Side-chain recognition between a minibinder and a peptidylprolyl isomerase

The target was a mammalian peptidylprolyl isomerase: MGVQVETISPGDGRTFPKRGQTCVVHYTGMLEDGKKFDSSRDRNKPFKFMLGKQEVIRGWEEGVAQMSVGQRAKLTISPDYAYGATGHPGIIPPNATLVFDVELLKLE

The starting design was a 94-residue minibinder: MSEEIKELMESLEEIIEKSEKLIKEKKEELPKKPLKILEELIKKGKELLKEVEEKGDEAENELYSLIVVIRFFYAYLKGDEPFIPFGQSFKFNQ

Modelled complex:
């Protein structure tokens, strides 16, 4: 299945991230049961990553690439597009489906 | 073998090499628990690299996920800001 993108608030519908661009986002990450494991909003600092550099899990690469600037969306990410059988030791168990609330603030 | 898998194998080899260099240079300065985790992840990465031809396309997501996790621990131990969403909210000394 990979990643399912469900719009919470629409973006401009025109400006989509391309490989090599820096995406500036706010996010909240949750396990399937709703337990929050991280949030950029709690830190009051947007998170930045460059698309196409394997800096983030595959579900983010494919999910955020479908979002236009200004869009806020719920990303539901299957384990094989997240941290898989390895998990993220200490934080994410193996074979976990992850849910992210992501807002694409701008591209740089 | 697809070009995507070849790129992922190269990326995995690269982060393993960087991680091994960091470990060699700073082992006694690094916190024990995340260091042990990184060493285990490196071992998994080397094993996966040997299995890629047999697994074919099934290896793609495994390669990708492992690269992301190893990069996190490398950045964390190096003292850089991690590239994955767990930034400074993560506390690892338990």
């Amino acid at each position: 299945m990979g990643v399912q993108v469900e719009t919470i608030s629409p973006g401009d519908g025109r400006t989509f991230p391309k490989r090599g661009q820096t995406c500036v986002v706010h996010y909240t990450g949750m396990l399937e049961d709703g337990k929050k494991f991280d949030s950029s909003r709690d830190r009051n600092k947007p998170f930045k990553f460059m698309l196409g550099k394997q800096e983030v899990i595959r579900g983010w690469e494919e999910g955020v690439a479908q979002m236009s600037v200004g869009q806020r969306a719920k990303l539901t990410i299957s384990p094989d597009y997240a941290y898989g059988a390895t998990g993220h030791p200490g934080i994410i168990p193996p074979n976990a489906t992850l849910v992210f609330d992501v807002e694409l603030l701008k591209l740089e | 073998m697809s070009e995507e898998i070849k790129e992922l194998m190269e990326s995995l080899e690269e982060i393993i090499e960087k991680s091994e260099k960091l470990i060699k240079e700073k082992k006694e300065e690094l916190p024990k628990k995340p260091l042990k985790i990184l060493e285990e992840l490196i071992k998994k990465g080397k094993e996966l690299l040997k299995e890629v031809e047999e697994k074919g396309d099934e290896a793609e997501n495994e390669l990708y996920s492992l690269i992301v996790v190893i990069r996190f621990f490398y950045a964390y131990l190096k003292g850089d800001e991690p590239f994955i969403p767990f930034g400074q909210s993560f506390k690892f000394n338990q």

All structures, and all judgments of whether binding rose, fell or held, came from computation rather than measurement.

The binder's third helix lay across the target, with Tyr64 and Val68 against the target's Gln54–Arg58 segment, Ser65 and Val69 on target Tyr83, and Phe72 and Phe73 on target His88. In the following loop, Pro85 met target Tyr27 and Trp60, while Phe86 lay among target Phe37, Asp38, Tyr83, His88, Ile91 and Ile92. Each design below was made from the best so far, the baseline, and its substitutions were carried forward only if it became the new baseline.

1. Tyr64→Phe/Glu81→Trp/Ile84→Asn/Phe86→Ser altered a tyrosine hydrogen-bonded to the target's Val56 backbone and two loop residues touching target His88. Predicted binding was about the same. Phe64 lost that bond but kept its packing, and Ser86 hydrogen-bonded to target Tyr83, perhaps offsetting the loss of the ring.

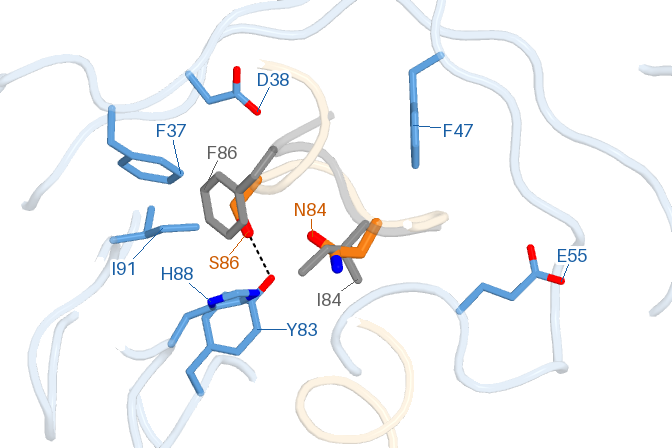
Phe86→Ser and Ile84→Asn near target Phe37, Tyr83 and His88, with old side chains gray, new ones orange and target residues blue. Only one of the repeated predictions is pictured each time, with dashes for its possible hydrogen bonds; the description keeps to bonds found in a majority of the models.

2. Glu60→Tyr/Val68→Trp/Glu81→Tyr/Phe86→Leu replaced, among others, the salt-bridge partner of target Arg58 and the valine on target Val56 and Ile57. The design was expected to be a far weaker binder. It could not be placed reliably, so crowding by tryptophan at position 68 is only a possible cause.

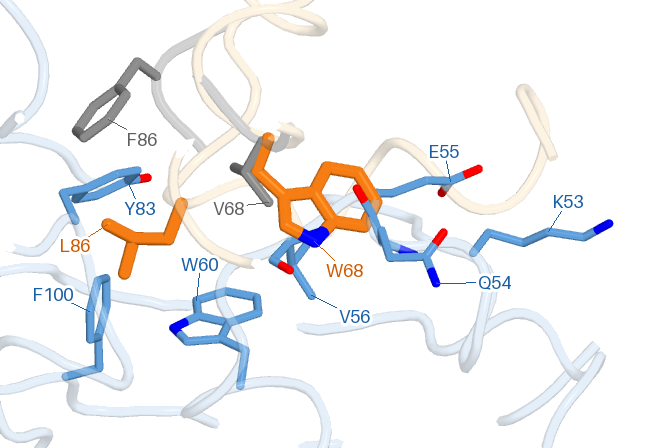
Phe86→Leu and Val68→Trp, overlaid on the baseline pose, near target Val56, Trp60 and Tyr83.

3. Glu7→Gln/Leu41→Phe/Ser65→Asn/Phe90→Leu included the serine that touched target Tyr83 and bonded to the target's Ala82 backbone. Predicted binding was weaker. Asn65 only grazed those residues, suggesting a poor fit that Phe41's new packing against target Thr86 and Pro89 did not repay.

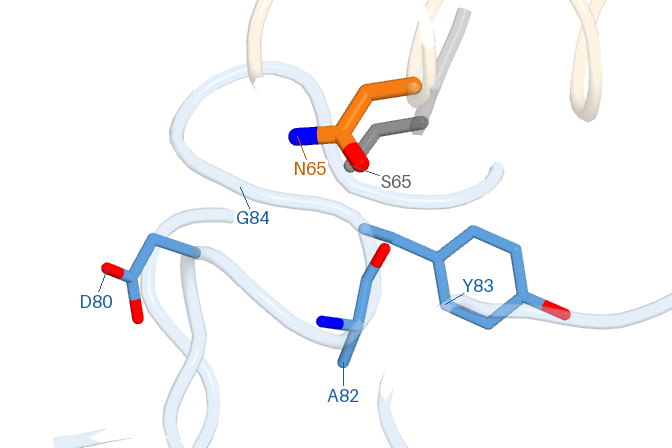
Ser65→Asn beside target Asp80, Ala82 and Tyr83.

4. Val69→Asn/Arg71→Ser changed a valine on target Tyr83 and an arginine bonded to the backbone of target Lys53 and Gln54. The pair was expected to make little difference. Ser71 lost contact, but Asn69 hydrogen-bonded to the target's His88 and Gly87 backbone, plausibly trading one polar anchor for another.

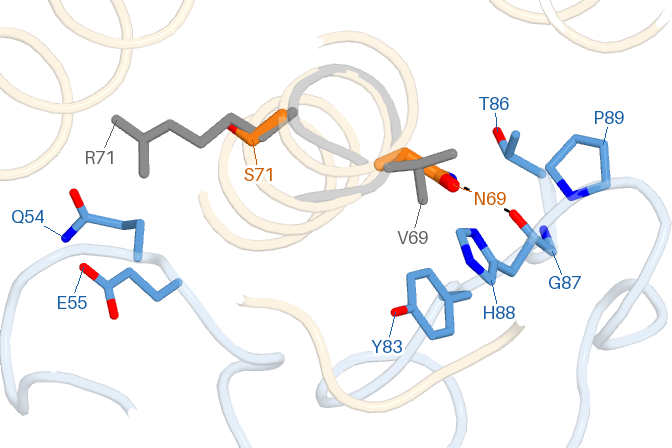
Val69→Asn and Arg71→Ser with target Gln54, Gly87 and His88.

5. Ser65→Ala/Val69→Leu/Phe72→Ile/Pro85→Val altered helix contacts with target Tyr83 and His88 and the proline on target Tyr27 and Trp60. Predicted binding hardly moved. Val85 made only glancing contact, while Leu69 spread across target Tyr83, Thr86 and His88, so helix gains may have balanced loop losses.

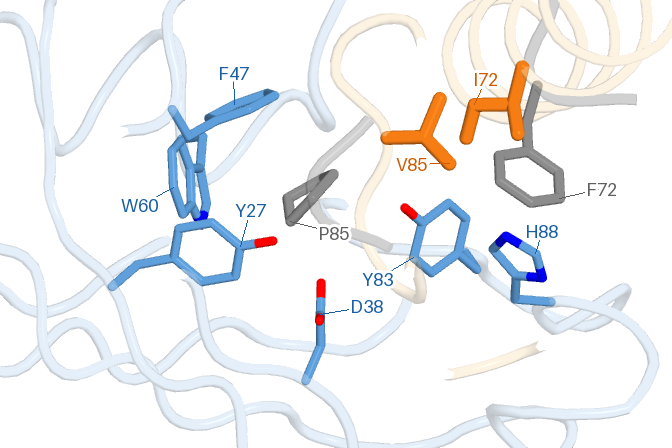
Pro85→Val and Phe72→Ile with target Tyr27, Trp60, Tyr83 and His88.

6. Tyr64→Glu/Val68→Pro/Pro85→Val/Phe86→Lys replaced both helix residues on target Ile57 and the loop residues on target Trp60 and Phe37. The design was predicted to bind far more weakly, and no dependable arrangement emerged. Proline may have distorted the helix, and charges are costly to bury against nonpolar surfaces.

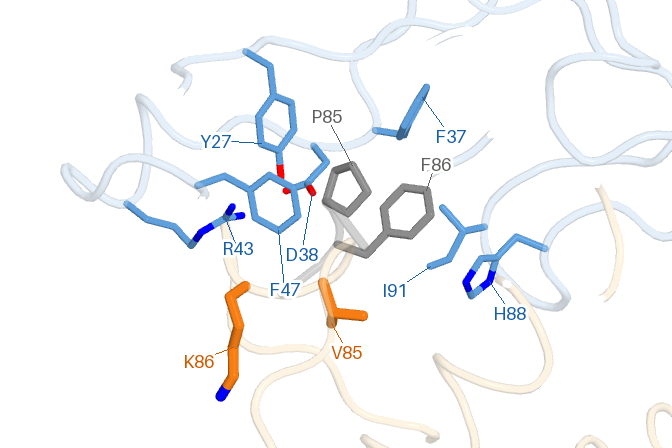
Phe86→Lys and Pro85→Val, overlaid on the baseline pose, near target Tyr27, Phe37 and Asp38.

7. Lys33→Ser/Asn61→Glu/Phe83→Ser/Pro85→Phe changed residues bonded to target Arg58 and Asp80 (Asn61) or resting on target Glu55 (Phe83) and Trp60 (Pro85). Expected binding stayed level. Phe85 occupied the patch that binder Phe86 had held, and Ile84 moved onto target Tyr27 and Trp60. This apparent slide of the loop may have compensated for placing Glu61 near the like charge of target Asp80.

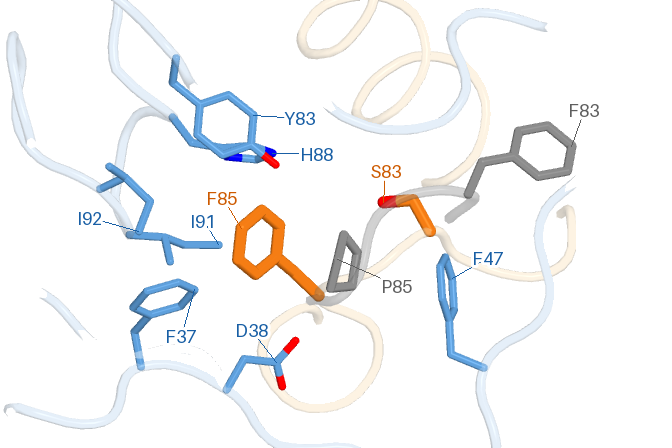
Pro85→Phe and Phe83→Ser with target Phe37, Phe47, His88 and Ile91.

8. Tyr64→His/Ile84→Thr exchanged the ring on target Gln54, Ile57 and Arg58 and the isoleucine on target His88. The design was predicted to bind more tightly and became the baseline. His64 kept the old contacts, reached target Glu61 and bonded to the backbone of both target Val56 and Arg58. Imidazole can donate and accept hydrogen bonds at once, which may suit this site, although a contribution from the lightly touching Thr84 cannot be excluded.

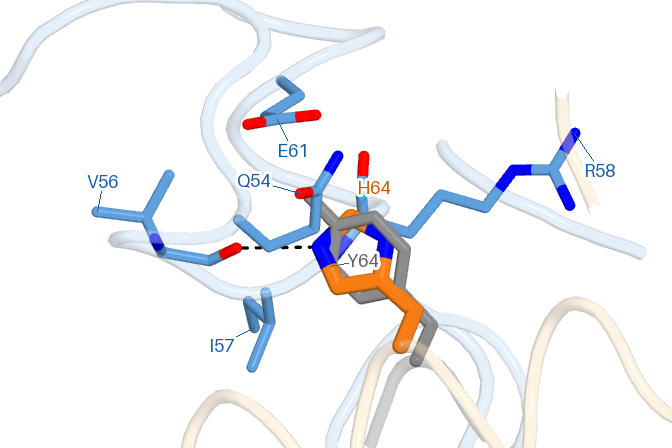
Tyr64→His among target Gln54, Val56, Ile57, Arg58 and Glu61.

9. Leu8→Asn/Asn61→Thr/Val68→Met/Gln88→Glu involved a leucine on target Gln54, the asparagine bonded to target Arg58 and Asp80, and the valine on target Val56. Predicted binding was much weaker. Thr61 made neither bond, Met68 extended to target Tyr83, and His64 lost its bond to target Arg58. Lost polar anchors and extra bulk probably unsettled the helix.

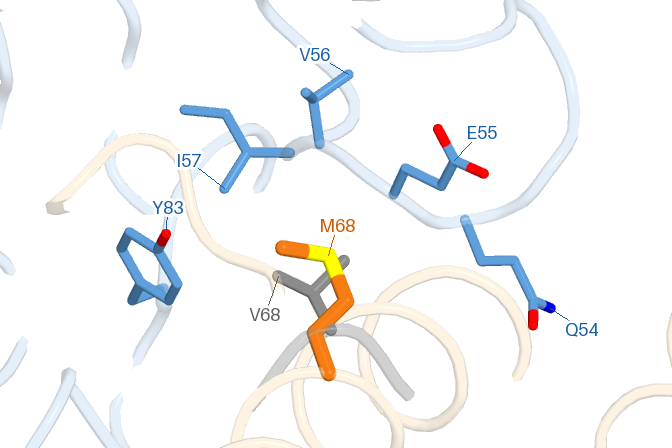
Val68→Met beside target Val56, Ile57 and Tyr83.

10. Leu8→Ser/Ser65→Met/Phe73→Tyr/Thr84→Met altered contacts with target Gln54, Tyr83 and His88, and a threonine skimming target Tyr27. The set was expected to hurt binding. Ser8 and Tyr73 gained hydrogen bonds, and Met84 touched little. Target Arg58 lost its salt bridge to Glu60 and its backbone bond to His64, which may have outweighed the gains.

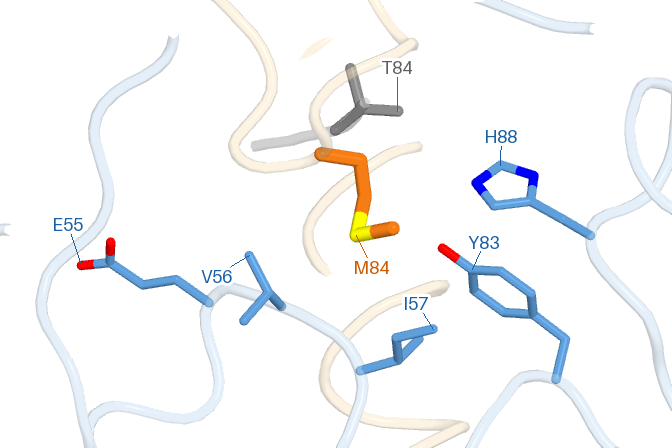
Thr84→Met near target Glu55, Val56 and Tyr83.

11. Asp57→Glu/Pro85→Ile/Phe86→Val/Gly87→Ala centered on the loop, where proline met target Tyr27 and the next two residues bonded through their backbones to target Asp38. Expected to be a stronger binder, this design became the baseline. Ile85 reached into the pocket of target Tyr27, Phe47, Ile57, Trp60 and Phe100, Val86 kept most of the neighboring patch, and Ala87 touched target Ile91. Fuller occupation of that hydrophobic pocket is a likely reason, though no substitution was tested alone.

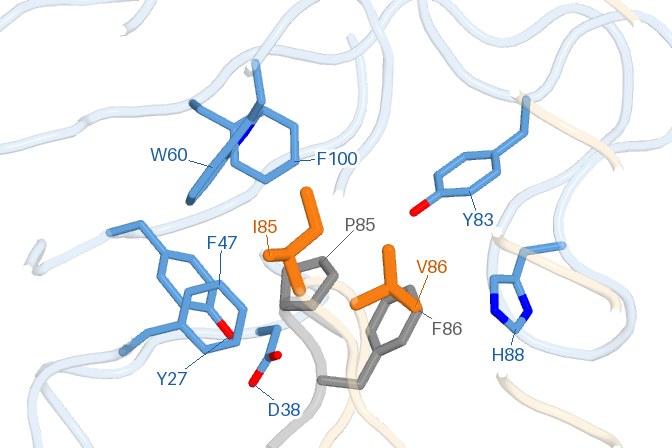
Phe86→Val and Pro85→Ile with target Tyr27, Phe47, Trp60, His88 and Phe100.

12. Ile67→Asn/Val69→Asn/Ile85→His/Phe90→Val replaced the pocket isoleucine and nonpolar residues near target Gln54, Tyr83 and Ile91. Predicted binding weakened. His85 bonded to the target's Ile57 backbone but lacked contact with target Tyr27 and Phe100, and binder Arg71 lost its hydrogen bonds. New polar bonds apparently did not make up for these losses.

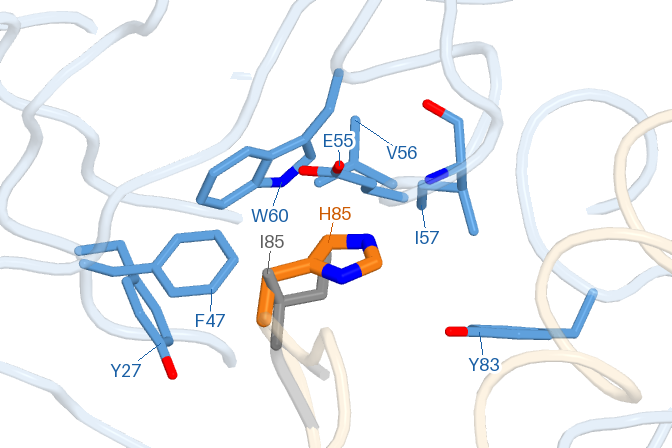
Ile85→His among target Tyr27, Phe47, Ile57 and Trp60.

13. Ser65→Phe/Phe83→Tyr/Ile85→Leu/Gln88→Ile changed the pocket residue and side chains on target Tyr83, Phe47 and Arg43. The result was expected to be a much weaker binder. Leu85 still occupied the pocket, but binder Tyr83 left target Phe47 and Phe49, and Ile88 lacked the hydrogen bond to target Arg43. These losses, or the bulk of Phe65, could be responsible.

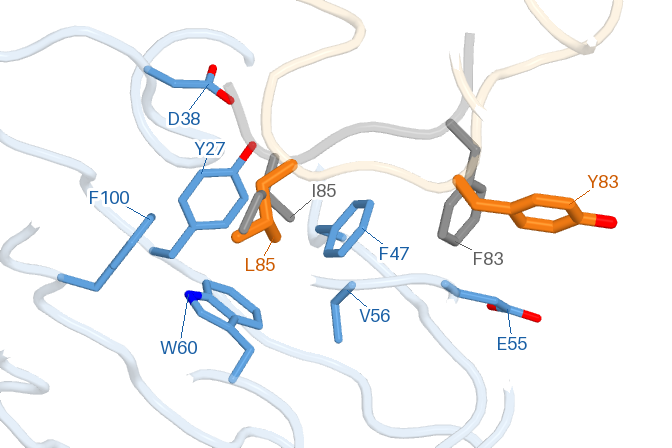
Ile85→Leu and Phe83→Tyr with target Tyr27, Phe47, Glu55 and Trp60.

14. His64→Tyr/Thr84→Ile/Ile85→Pro/Val86→Phe restored starting residues at the site beside target Arg58 and in the loop over the pocket. The design was predicted to bind far more weakly. Pro85 fell short of target Ile57 and Phe100, and binder Phe83 left target Phe47 and Phe49, supporting the inference that deeper loop packing mattered.

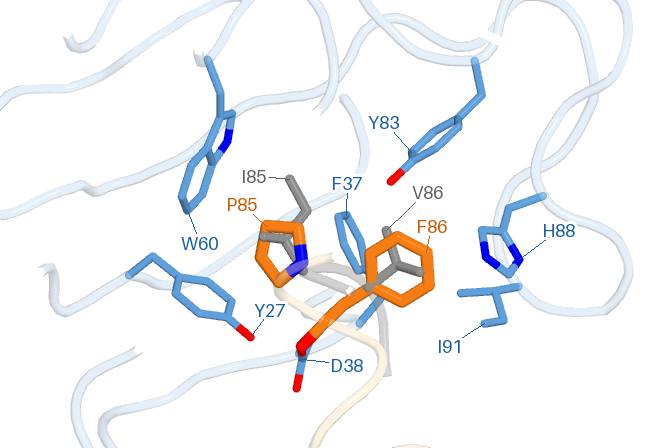
Val86→Phe and Ile85→Pro with target Tyr27, Phe37, Trp60 and His88.

15. His64→Trp/Phe72→Ile exchanged the rings lying on target Arg58 and His88. The pair was expected to hurt binding. Trp64 kept similar contacts and Ile72 added target Tyr83, so local packing offers little explanation. The larger ring may have shifted the binder, since Asn61 lost its bond to target Asp80.

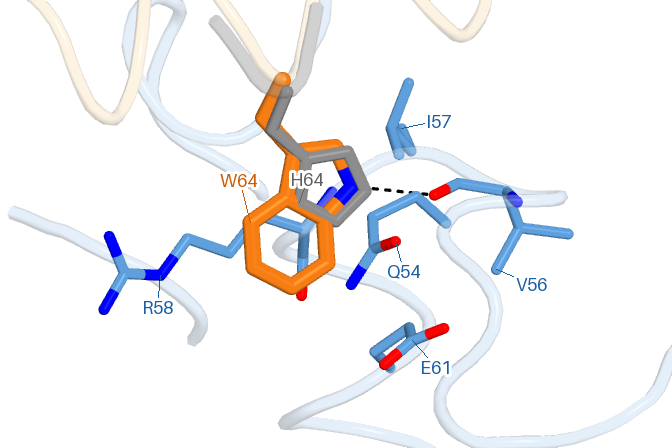
His64→Trp among target Gln54, Ile57, Arg58 and Glu61.

16. Glu7→Asp/Phe72→Tyr/Ala87→Glu/Phe90→Ile altered a salt bridge to target Arg19 and packing against target His88 and Ile91. Predicted binding was essentially unchanged. Asp7 and Ile90 lost contact, suggesting peripheral roles. Tyr72 stayed on target His88, and Glu87 kept its main-chain bond to target Asp38.

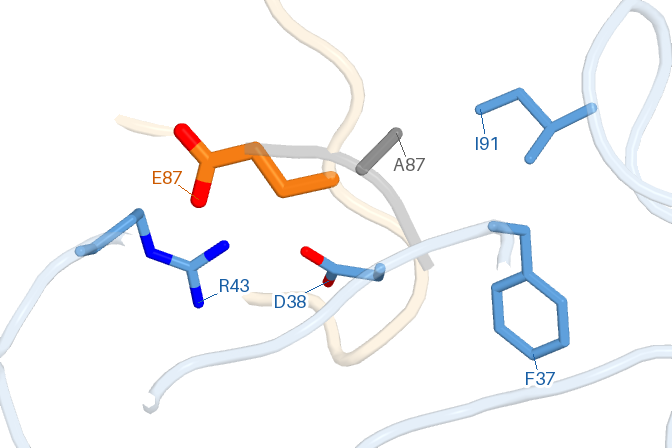
Ala87→Glu near target Phe37, Asp38, Arg43 and Ile91.

17. His64→Arg/Phe72→Trp/Phe83→Ile/Val86→Pro replaced residues touching target Arg58, His88, Phe47 and Phe37, respectively. The design was predicted to bind about as tightly as the baseline. Arg64 sat near the like charge of target Arg58, while Trp72 and Pro86 both met target His88 and Ile91. A new salt bridge from binder Glu81 to target Lys45 may have offset the repulsion.

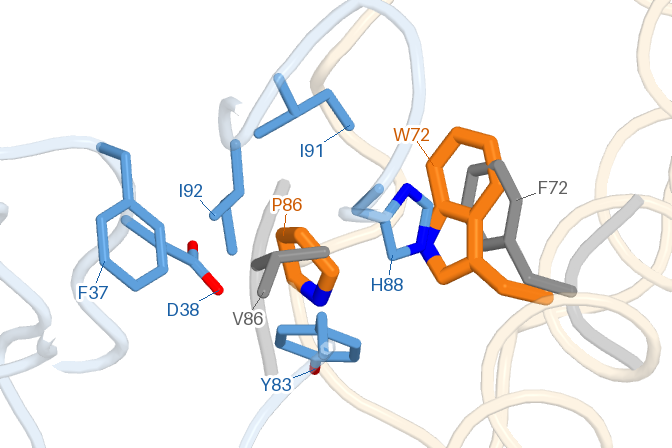
Val86→Pro and Phe72→Trp with target Asp38, His88 and Ile91.

18. Ser65→Ala/Ala75→Tyr/Pro82→Tyr/Phe83→Pro changed the serine on target Tyr83, two residues without lasting contacts, and the ring on target Phe47, Phe49 and Glu55. Predicted binding was stronger, and this design became the baseline. Ala65 stayed on target Tyr83, Tyr82 brushed target Gln54 and Glu55, and Pro83 rested on target Phe47 and Glu55. The contacts do not clearly explain the gain, though proline may have stiffened the loop in its bound shape.

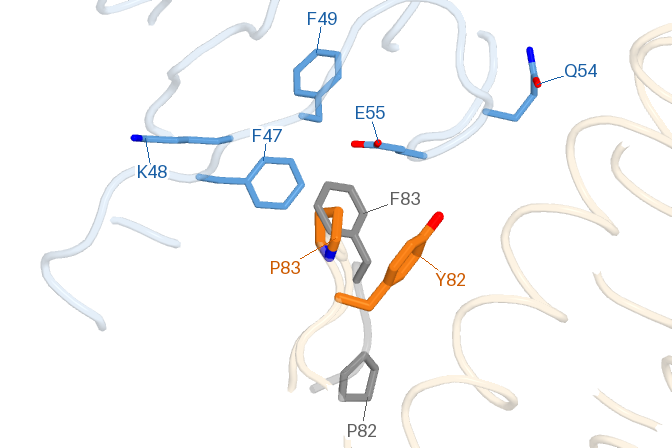
Phe83→Pro and Pro82→Tyr near target Phe47, Gln54 and Glu55.

19. Ile37→Gly/Ile67→Leu/Val68→Met/Val86→Ser altered contacts with target Pro89, Gln54, Val56 and the Phe37 patch. The set was expected to hurt binding greatly. Gly37 lost contact, Ser86 traded its packing for a hydrogen bond to target His88, and Met68 spread over more of the target. As in design 9, His64 lost its bond to target Arg58, hinting that methionine displaced the helix.

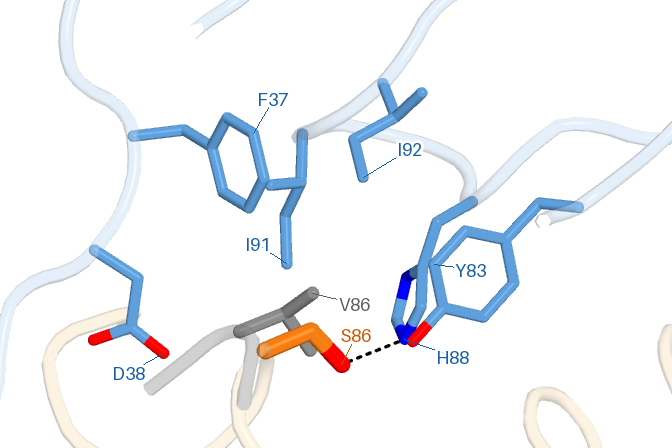
Val86→Ser among target Phe37, His88 and Ile91.

Design 18 was the best overall. It carried the substitutions of designs 8 and 11 along with its own and was predicted to bind far more tightly than the start.

Its sequence was: MSEEIKELMESLEEIIEKSEKLIKEKKEELPKKPLKILEELIKKGKELLKEVEEKGEEAENELHALIVVIRFFYYYLKGDEYPTIVAQSFKFNQ

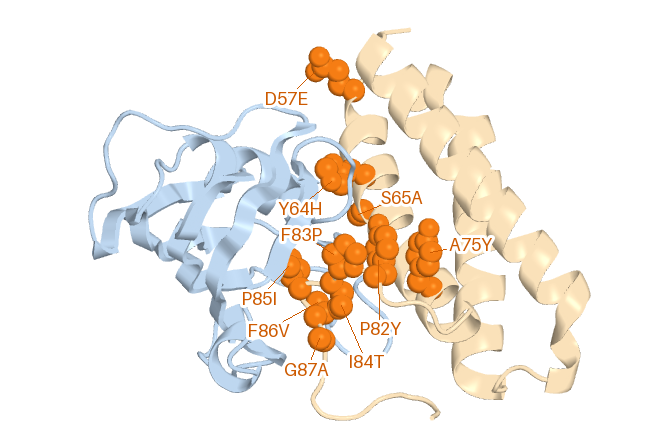
The final complex, with the target pale blue, the binder pale orange and side chains that differ from the start as orange spheres.

The predictions favor a closely seated helix followed by a loop that fills the target's aromatic pocket. In the loop, they favor isoleucine at 85 against target Tyr27, Phe47, Ile57, Trp60 and Phe100, a compact nonpolar residue such as valine at 86, and main-chain bonds from 84 and 87 to target Tyr27 and Asp38, possibly supported by proline at 83. On the helix, they favor histidine at 64 for hydrogen bonds to the target backbone, Glu60 and Asn61 for polar contacts around target Arg58 and Asp80, alanine or serine at 65, valine at 68, and aromatic rings at 72 and 73 over target His88. They disfavor larger residues at 65 or 68, proline at 68, tryptophan at 64, histidine at 85, and serine at 86 once Ile85 is in place. Because substitutions always came in groups, each of these preferences remains an inference.